Scientist: The target is uncharacterized protein MJ0978 from Methanocaldococcus jannaschii.

Target sequence: MGEIILNIRELNLKGEVYRVVNGYAKVKFEEFGVAENMIKYKFISPWIALNEKNYLEYKELDEDGKKELLEKILVGNILSMSKYLDYTVEEKLKAGLLEYEDFVVKYKGNKFIGFWGEFLVNFNIPNYLGIGRKVSKGFGSVIRVEE

Starting nanobody, numbered sequentially along the chain: QVQLVESGGALVQPGGSLRLSCAASGFILSDYTTRWYRQAPGKEREWVAAIEFLGDSTTYEDSVKGRFTISRDDARNTVYLQMNSLKPEDTAVYYCAARGYIYDADTPIATYGDHWGQGTQVTVSS

Backbone model:
Amino acid sequence: MGEIILNIRELNLKGEVYRVVNGYAKVKFEEFGVAENMIKYKFISPWIALNEKNYLEYKELDEDGKKELLEKILVGNILSMSKYLDYTVEEKLKAGLLEYEDFVVKYKGNKFIGFWGEFLVNFNIPNYLGIGRKVSKGFGSVIRVEE
Amino acid sequence: QVQLVESGGALVQPGGSLRLSCAASGFILSDYTTRWYRQAPGKEREWVAAIEFLGDSTTYEDSVKGRFTISRDDARNTVYLQMNSLKPEDTAVYYCAARGYIYDADTPIATYGDHWGQGTQVTVSS
């Protein structure tokens, strides 16, 4: 059972401002792992999907190619998270980006590309868990979107 | 004062060339993906070209590929649209827009910018 501390300070999303200061979120892993069905999630903090190497590939792709690359990275991020939590993924993961946007993330005087939006994956991810790079700094946190 | 101003629209003959400028003041243009749009009379506004905020990637709508080039001069805080081989169907009001999220992880503040210019008229006619 893991406890995850979320440090999300303030978000301005389409003219709406959300502020979370020094919040703690205690996450109880009720379900983690491969799912029978696709589950919808959304990012609640910027997803840092790209490193220096795959950014070079990313920037040369058209919009369809960018989407495909990001979907592959998303699967890789989930596999990396699973490995960190000592969970073996025994089935092929499928991921689909829905509505998403790239944007600038400023951190310690540097600019990075970050991603915001929704995705589908056949994997149970506990709410507030981070995927991608810099998750220890609060990036890449997701929540499940309920219908 | 925060604003985004297009200039360079003119009347030109078919086959001619024109360079549009989109100058920003009060904000850093390279913090946003900048796009050119156009709107012909009685039609919906359509996307034309984009330059990503890091400046390394440009994309174009199919009908302008090979004829139009988007570029950015960070020192002048200005984006350009070079339009060559102009056709009558390129006649429109051209708008630039700087849109997107900026997330400052140190404050941390996320802001959505949605900056539009007032437009510049391009007319391609004999």
């Amino acid at each position: 059972m893991g406890e995850i501390i979320l440090n999300i300070r303030e978000l301005n999303l389409k003219g709406e401002v959300y502020r979370v200061v020094n919040g703690y979120a205690k996450v109880k892993f009720e379900e983690f792992g491969v799912a029978e069905n696709m589950i919808k999630y959304k990012f609640i903090s910027p997803w840092i999907a790209l490193n220096e190497k795959n950014y070079l590939e990313y920037k040369e792709l058209d919009e369809d190619g960018k989407k495909e690359l990001l979907e592959k990275i998303l699967v890789g991020n989930i596999l990396s998270m699973s490995k960190y939590l000592d969970y073996t993924v025994e089935e092929k993961l499928k991921a689909g980006l829905l509505e998403y946007e790239d944007f600038v993330v400023k951190y310690k005087g540097n600019k990075f590309i970050g991603f915001w939006g929704e995705f589908l994956v056949n994997f149970n991810i506990p709410n507030y868990l981070g995927i991608g790079r810099k998750v220890s700094k609060g990036f890449g946190s997701v929540i499940r979107v309920e219908e | 004062q925060v604003q985004l101003v297009e200039s360079g629209g003119a009347l030109v003959q078919p086959g001619g060339s024109l360079r549009l400028s989109c100058a920003a003041s009060g904000f850093i243009l390279s913090d946003y993906t900048t796009r050119w749009y156009r709107q012909a009379p009685g039609k919906e506004r359509e996307w034309v070209a984009a330059i990503e905020f890091l400046g390394d990637s440009t994309t174009y709508e199919d009908s302008v590929k090979g004829r139009f080039t988007i570029s950015r001069d960070d020192a002048r805080n200005t984006v350009y649209l070079q339009m060559n081989s102009l056709k009558p169907e390129d006649t429109a009001v051209y708008y630039c827009a700087a849109r997107g999220y900026i997330y400052d992880a140190d404050t941390p503040i996320a802001t959505y910018g949605d900056h539009w210019g007032q437009g510049t008229q391009v007319t391609v006619s004999s």

Colleague: All structures and binding effects here are computed predictions, plausible but unmeasured.

Scientist: Binder Ser57, in CDR2, rests against target Lys59 and hydrogen-bonds to its backbone and to target Lys66. Does Ser57→Tyr make the association less stable?

Colleague: Yes, it is predicted to be less stable, so the starting design remains the parent. Tyr57 cannot be placed reliably, which leaves the cause uncertain. A bulky ring may not fit where serine makes close polar contacts.

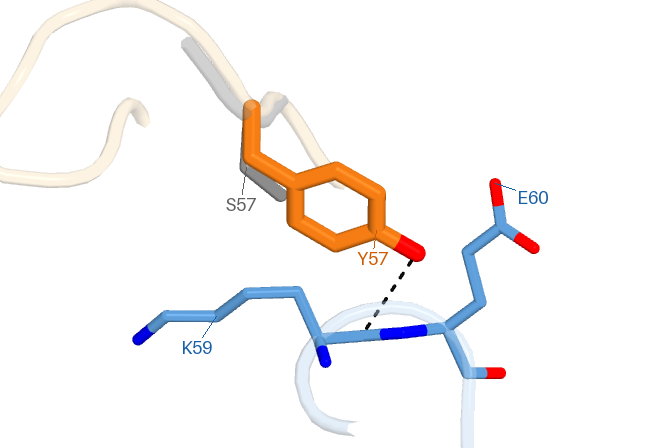
Ser57→Tyr near target Lys59 and Glu60, with the old binder overlaid on the new pose, the old side chain gray, the new one orange and target residues blue. The close-ups each come from a single predicted structure, whose polar contacts are dashed; the text counts only contacts that most of the models share.

Scientist: Binder Phe53, in CDR2, lies against target Asp102, Phe103, Val104 and Ile113. Is Phe53→Lys harmful or helpful to the complex?

Colleague: Helpful, with a large predicted gain, and this variant becomes the parent. Lysine keeps those contacts and adds a salt bridge to Asp102, probably suiting a greasy patch with an acidic edge. Binder Leu54 also shifts from target Tyr55 to Val104, Lys111 and Phe112, which may contribute.

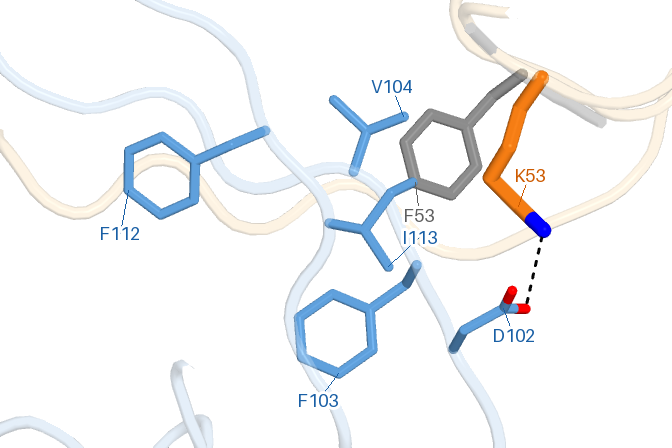
Phe53→Lys with target Asp102, Phe103, Val104, Phe112 and Ile113.

Scientist: In CDR3, binder Tyr101 touches target Glu101 and Phe103. Would Tyr101→Thr compromise the binder's hold?

Colleague: Unlikely; the predicted hold is about the same, and the parent stays. Threonine keeps the Phe103 contact and makes a backbone hydrogen bond with target Val104, perhaps offsetting the lost ring.

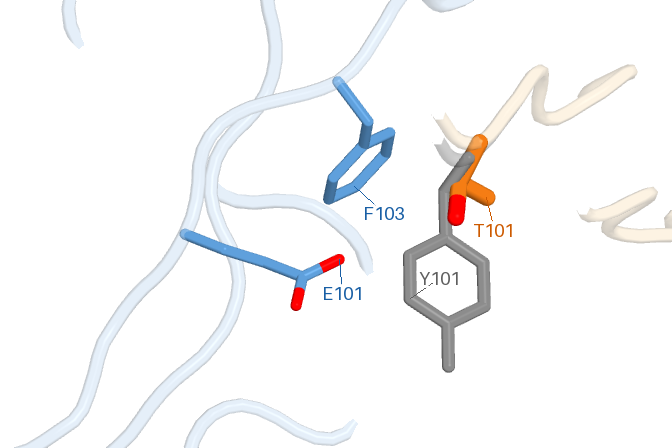
Tyr101→Thr with target Glu101 and Phe103.

Scientist: Binder Gly55, in CDR2, only grazes target Tyr55. Should Gly55→Val be avoided?

Colleague: Yes, predicted binding drops. Valine makes fuller contact with that tyrosine, but binder Leu54 loses target Ile113, and binder Ser57 loses its hydrogen bond to the target Lys59 backbone. Glycine may allow a loop shape that valine resists.

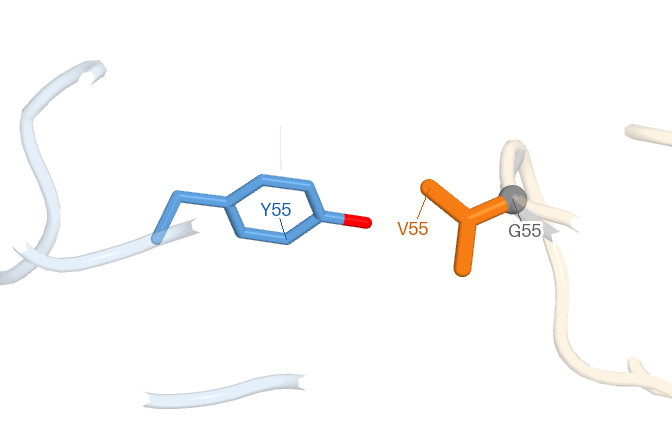
Gly55→Val beside target Tyr55, with the old binder overlaid on the new pose.

Scientist: Binder Leu54 nestles against target Val104, Lys111, Phe112 and Ile113. Does Leu54→Tyr destabilize the association?

Colleague: Yes, the modelled association is less stable. Tyrosine reaches target Tyr55 and hydrogen-bonds to the target Phe103 backbone, but gives up Lys111 and Phe112. Binder Ser57 again loses its bond to the target backbone. The larger ring seems to unseat CDR2.

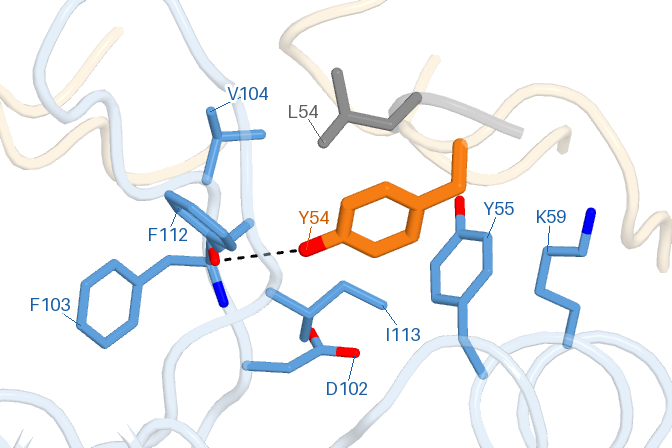
Leu54→Tyr with target Tyr55, Phe103, Val104, Phe112 and Ile113.

Scientist: Binder Ile102, in CDR3, contacts target Val104 and Lys106. Does Ile102→Val harm or help the complex?

Colleague: It helps slightly in the prediction and is carried into the parent. Valine touches only Lys106, while neighbouring binder Tyr103 gains contact with target Val105 and Trp116. The shorter side chain may give that neighbour room to settle.

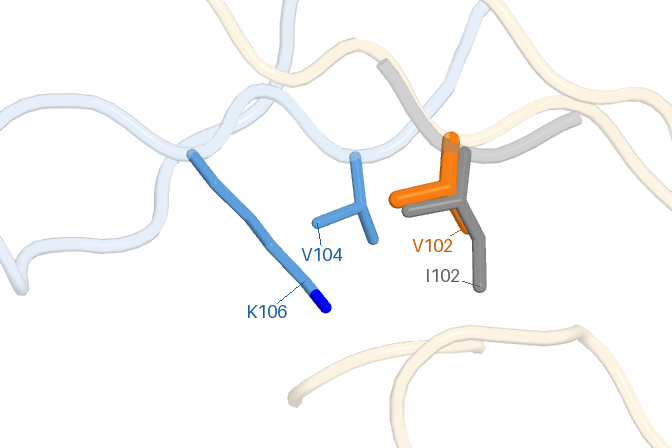
Ile102→Val with target Val104 and Lys106.

Scientist: Binder Tyr101 still meets target Glu101 and Phe103. Would Tyr101→Trp loosen the hold?

Colleague: Probably not; the computed hold is about the same, so tyrosine stays. Tryptophan keeps Phe103 and loses Glu101, suggesting that extra aromatic surface has little to offer here.

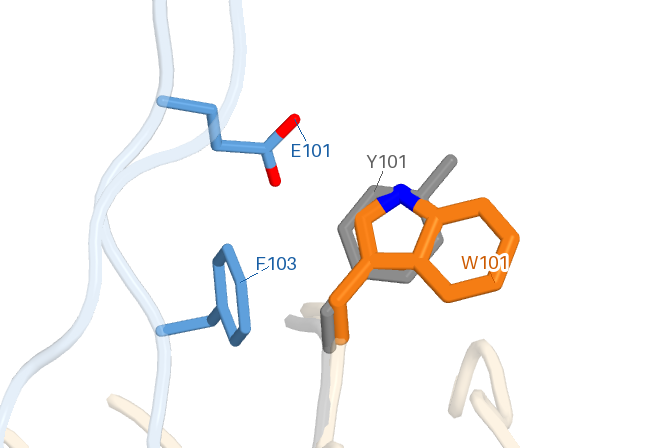
Tyr101→Trp with target Glu101 and Phe103.

Scientist: Binder Lys53 pairs with target Asp102 and lies along Phe103, Val104 and Ile113. Should Lys53→Trp be avoided?

Colleague: Yes, binding is expected to fall. Tryptophan keeps the packing and adds target Lys111, but a hydrogen bond replaces the salt bridge. Binder Leu54 also leaves its patch for target Tyr55 and Tyr58. Both the lost charge and the displaced leucine could matter.

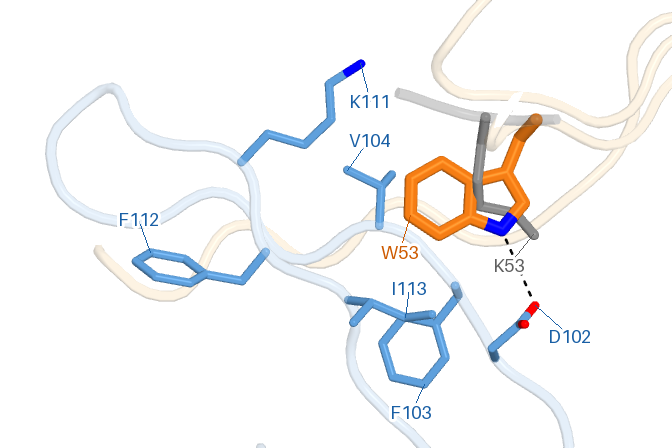
Lys53→Trp with target Asp102, Phe103, Val104, Lys111 and Ile113.

Scientist: Binder Pro108, in CDR3, has no lasting contact with the target. Does Pro108→Gly make the association less stable?

Colleague: No, predicted stability is about the same, and the parent is unchanged. Glycine forms backbone hydrogen bonds with target Arg9 and Glu10, but the cost of ordering a more flexible loop may cancel their benefit.

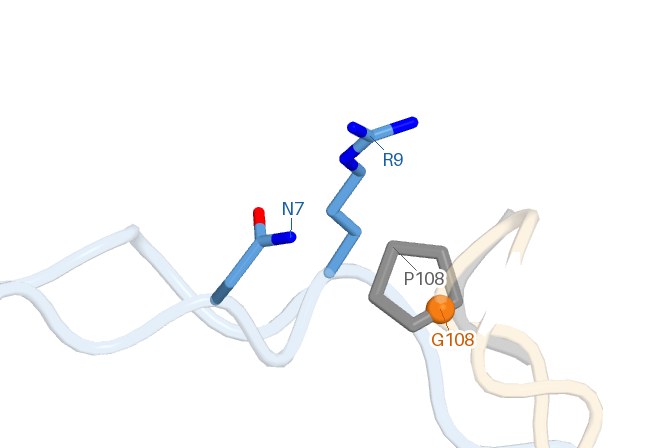
Pro108→Gly near target Asn7 and Arg9, with the old binder overlaid on the new pose.

Scientist: Binder Ala105, in CDR3, shares a backbone hydrogen bond with target Lys106 and touches Tyr107 and Phe139. Is Ala105→Val harmful or helpful?

Colleague: Harmful, according to the prediction. Valine keeps the same contacts, so they do not explain the drop. Binder Asp106 loses a hydrogen bond to the target Lys108 backbone, and perhaps valine, reaching no new partner, offers nothing in return.

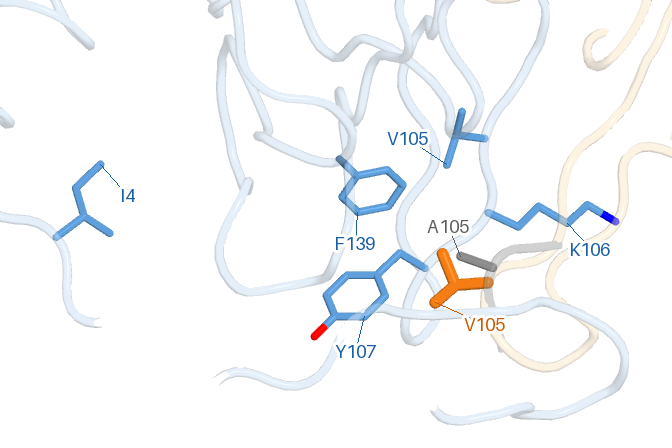
Ala105→Val with target Val105, Lys106, Tyr107 and Phe139.

Scientist: Back at binder Pro108, which has no regular partner on the target, would Pro108→Phe compromise the hold?

Colleague: Unlikely; the modelled hold hardly changes, and proline stays. Phenylalanine finds no consistent partner either, so this side chain probably contributes little to the interface.

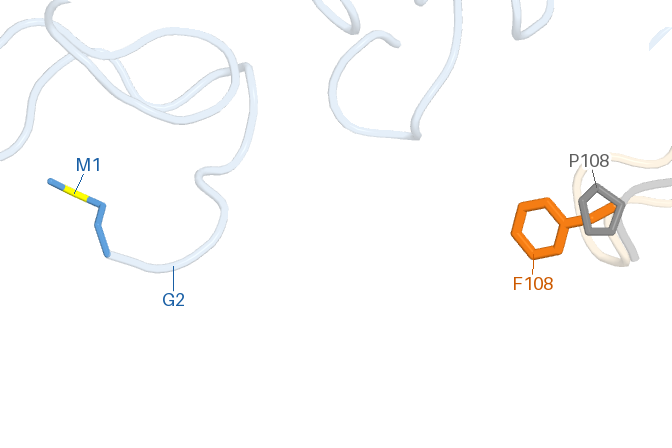
Pro108→Phe with target Met1 and Gly2.

Scientist: Binder Lys53 has its salt bridge to target Asp102 and its contacts with Phe103, Val104 and Ile113. Should the reversal, Lys53→Phe, be avoided?

Colleague: Yes, though predicted binding drops only slightly. Phenylalanine touches all four but cannot form the salt bridge, and binder Leu54 returns to target Tyr55. That supports a preference for lysine, although the contacts do not explain why this loss is so much smaller than the earlier gain.

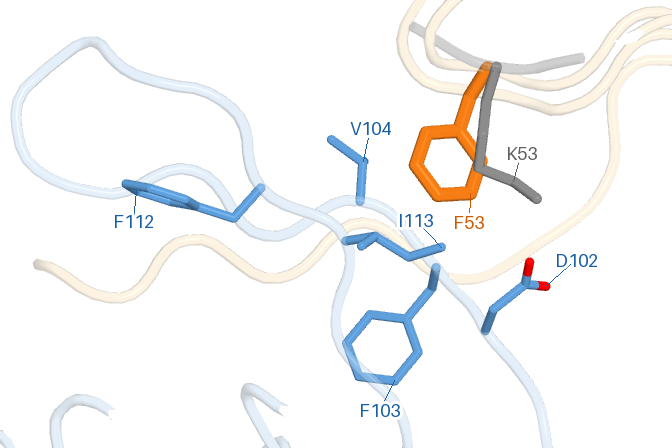
Lys53→Phe with target Asp102, Phe103, Val104, Phe112 and Ile113.

Scientist: Binder Ala105 still sits against target Tyr107 and Phe139, its backbone bonded to Lys106. Does Ala105→Tyr make the association less stable?

Colleague: No, it is predicted to become more stable, and this variant is the new parent. Tyrosine keeps those contacts, leans on target Lys137 and hydrogen-bonds to its backbone. Binder Asp106 loses its bond to target Lys108, as it does with valine, but reaching the Lys137 loop plausibly more than repays that.

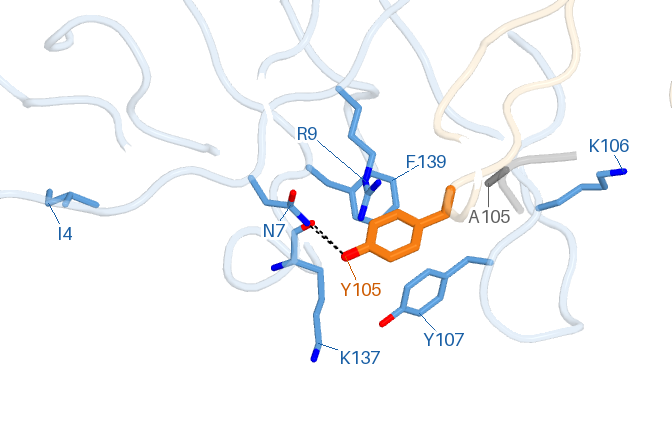
Ala105→Tyr with target Lys106, Tyr107, Lys137 and Phe139.

Scientist: In this parent, binder Tyr101 again contacts target Glu101 and Phe103. Is Tyr101→His harmful or helpful?

Colleague: Harmful to the modelled complex. Histidine keeps both partners, hydrogen-bonds to Glu101 and adds target Trp116, so its contacts give no clear reason. Binder Lys53 loses some packing against target Asp102, but whether that matters is uncertain.

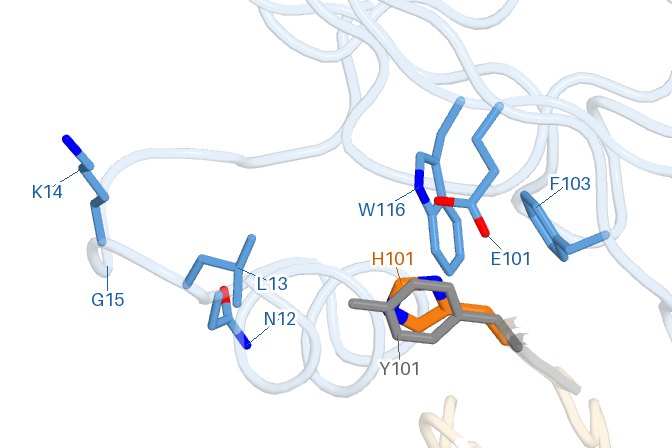
Tyr101→His with target Leu13, Glu101, Phe103 and Trp116.

Scientist: With Tyr105 now in the binder, would Tyr101→Thr, removing the ring beside target Glu101 and Phe103, weaken the hold?

Colleague: Unlikely; the expected hold is again about the same, and the parent stays. As before, threonine touches Phe103 and bonds backbone to backbone with target Val104. A ring appears dispensable here.

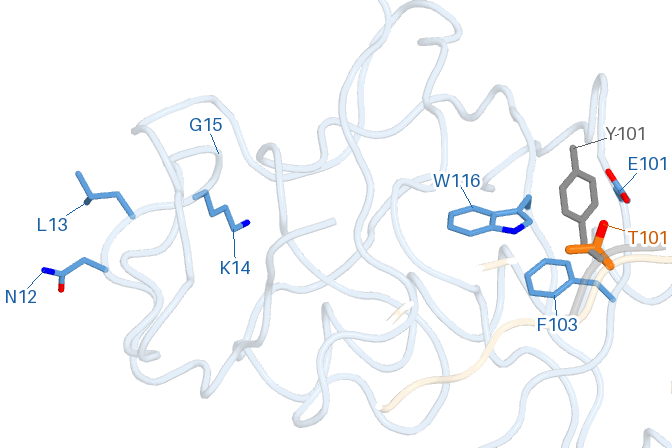
Tyr101→Thr with target Leu13, Glu101, Phe103 and Trp116.

Scientist: Binder Asp31, in CDR1, forms a salt bridge with target Lys111. Should Asp31→Leu be avoided?

Colleague: Yes, though the predicted loss is slight. Leucine rests against Lys111 but cannot pair with its charge, suggesting that the salt bridge is modestly useful.

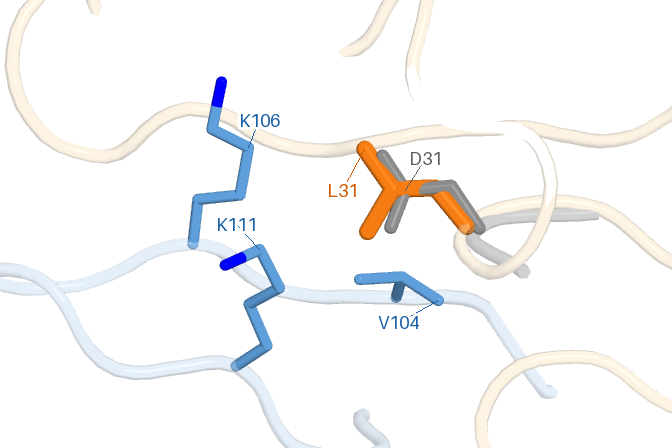
Asp31→Leu with target Val104, Lys106 and Lys111.

Scientist: Which design comes out best overall?

Colleague: The one carrying Phe53→Lys, Ile102→Val and Ala105→Tyr. It is predicted to bind far better than the start, and its interface is modelled with confidence.

Final sequence: QVQLVESGGALVQPGGSLRLSCAASGFILSDYTTRWYRQAPGKEREWVAAIEKLGDSTTYEDSVKGRFTISRDDARNTVYLQMNSLKPEDTAVYYCAARGYVYDYDTPIATYGDHWGQGTQVTVSS

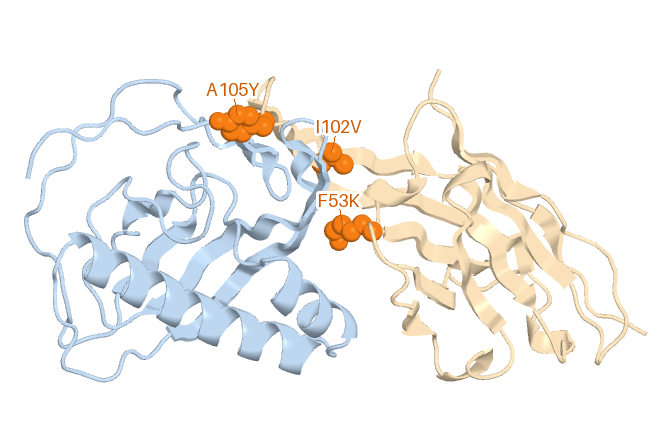
The whole final complex, with the target pale blue, the binder pale orange and side chains that differ from the start as orange spheres.

Scientist: So what does this target want from a binder?

Colleague: In CDR2, the predictions favor lysine at 53, whose hydrocarbon stem can cover target Phe103, Val104 and Ile113 while its charge meets Asp102. Beside it they favor binder Leu54 on the patch around target Val104 and Phe112, with the small Gly55 and Ser57 kept in the loop. In CDR1, an acidic residue at 31 facing target Lys111 seems to help a little.

In CDR3, they favor backbone pairing with the target strand at Val104 and Lys106, supplied by binder Tyr103 and Tyr105. Tyr103 also covers target Pro46, Phe103 and Val105, though no variant tests it. Binder position 105 does best with tyrosine reaching target Lys137, and 102 slightly prefers valine to isoleucine. Position 101 accepts tyrosine, threonine or tryptophan, and 108 accepts proline, glycine or phenylalanine.

The predictions argue against aromatic residues at binder position 53, tyrosine at 54 or 57, valine at 55 or 105, histidine at 101 and, mildly, leucine at 31. Several of these make new contacts and still fare worse, so any added contact has to be weighed against what the rest of the loop gives up.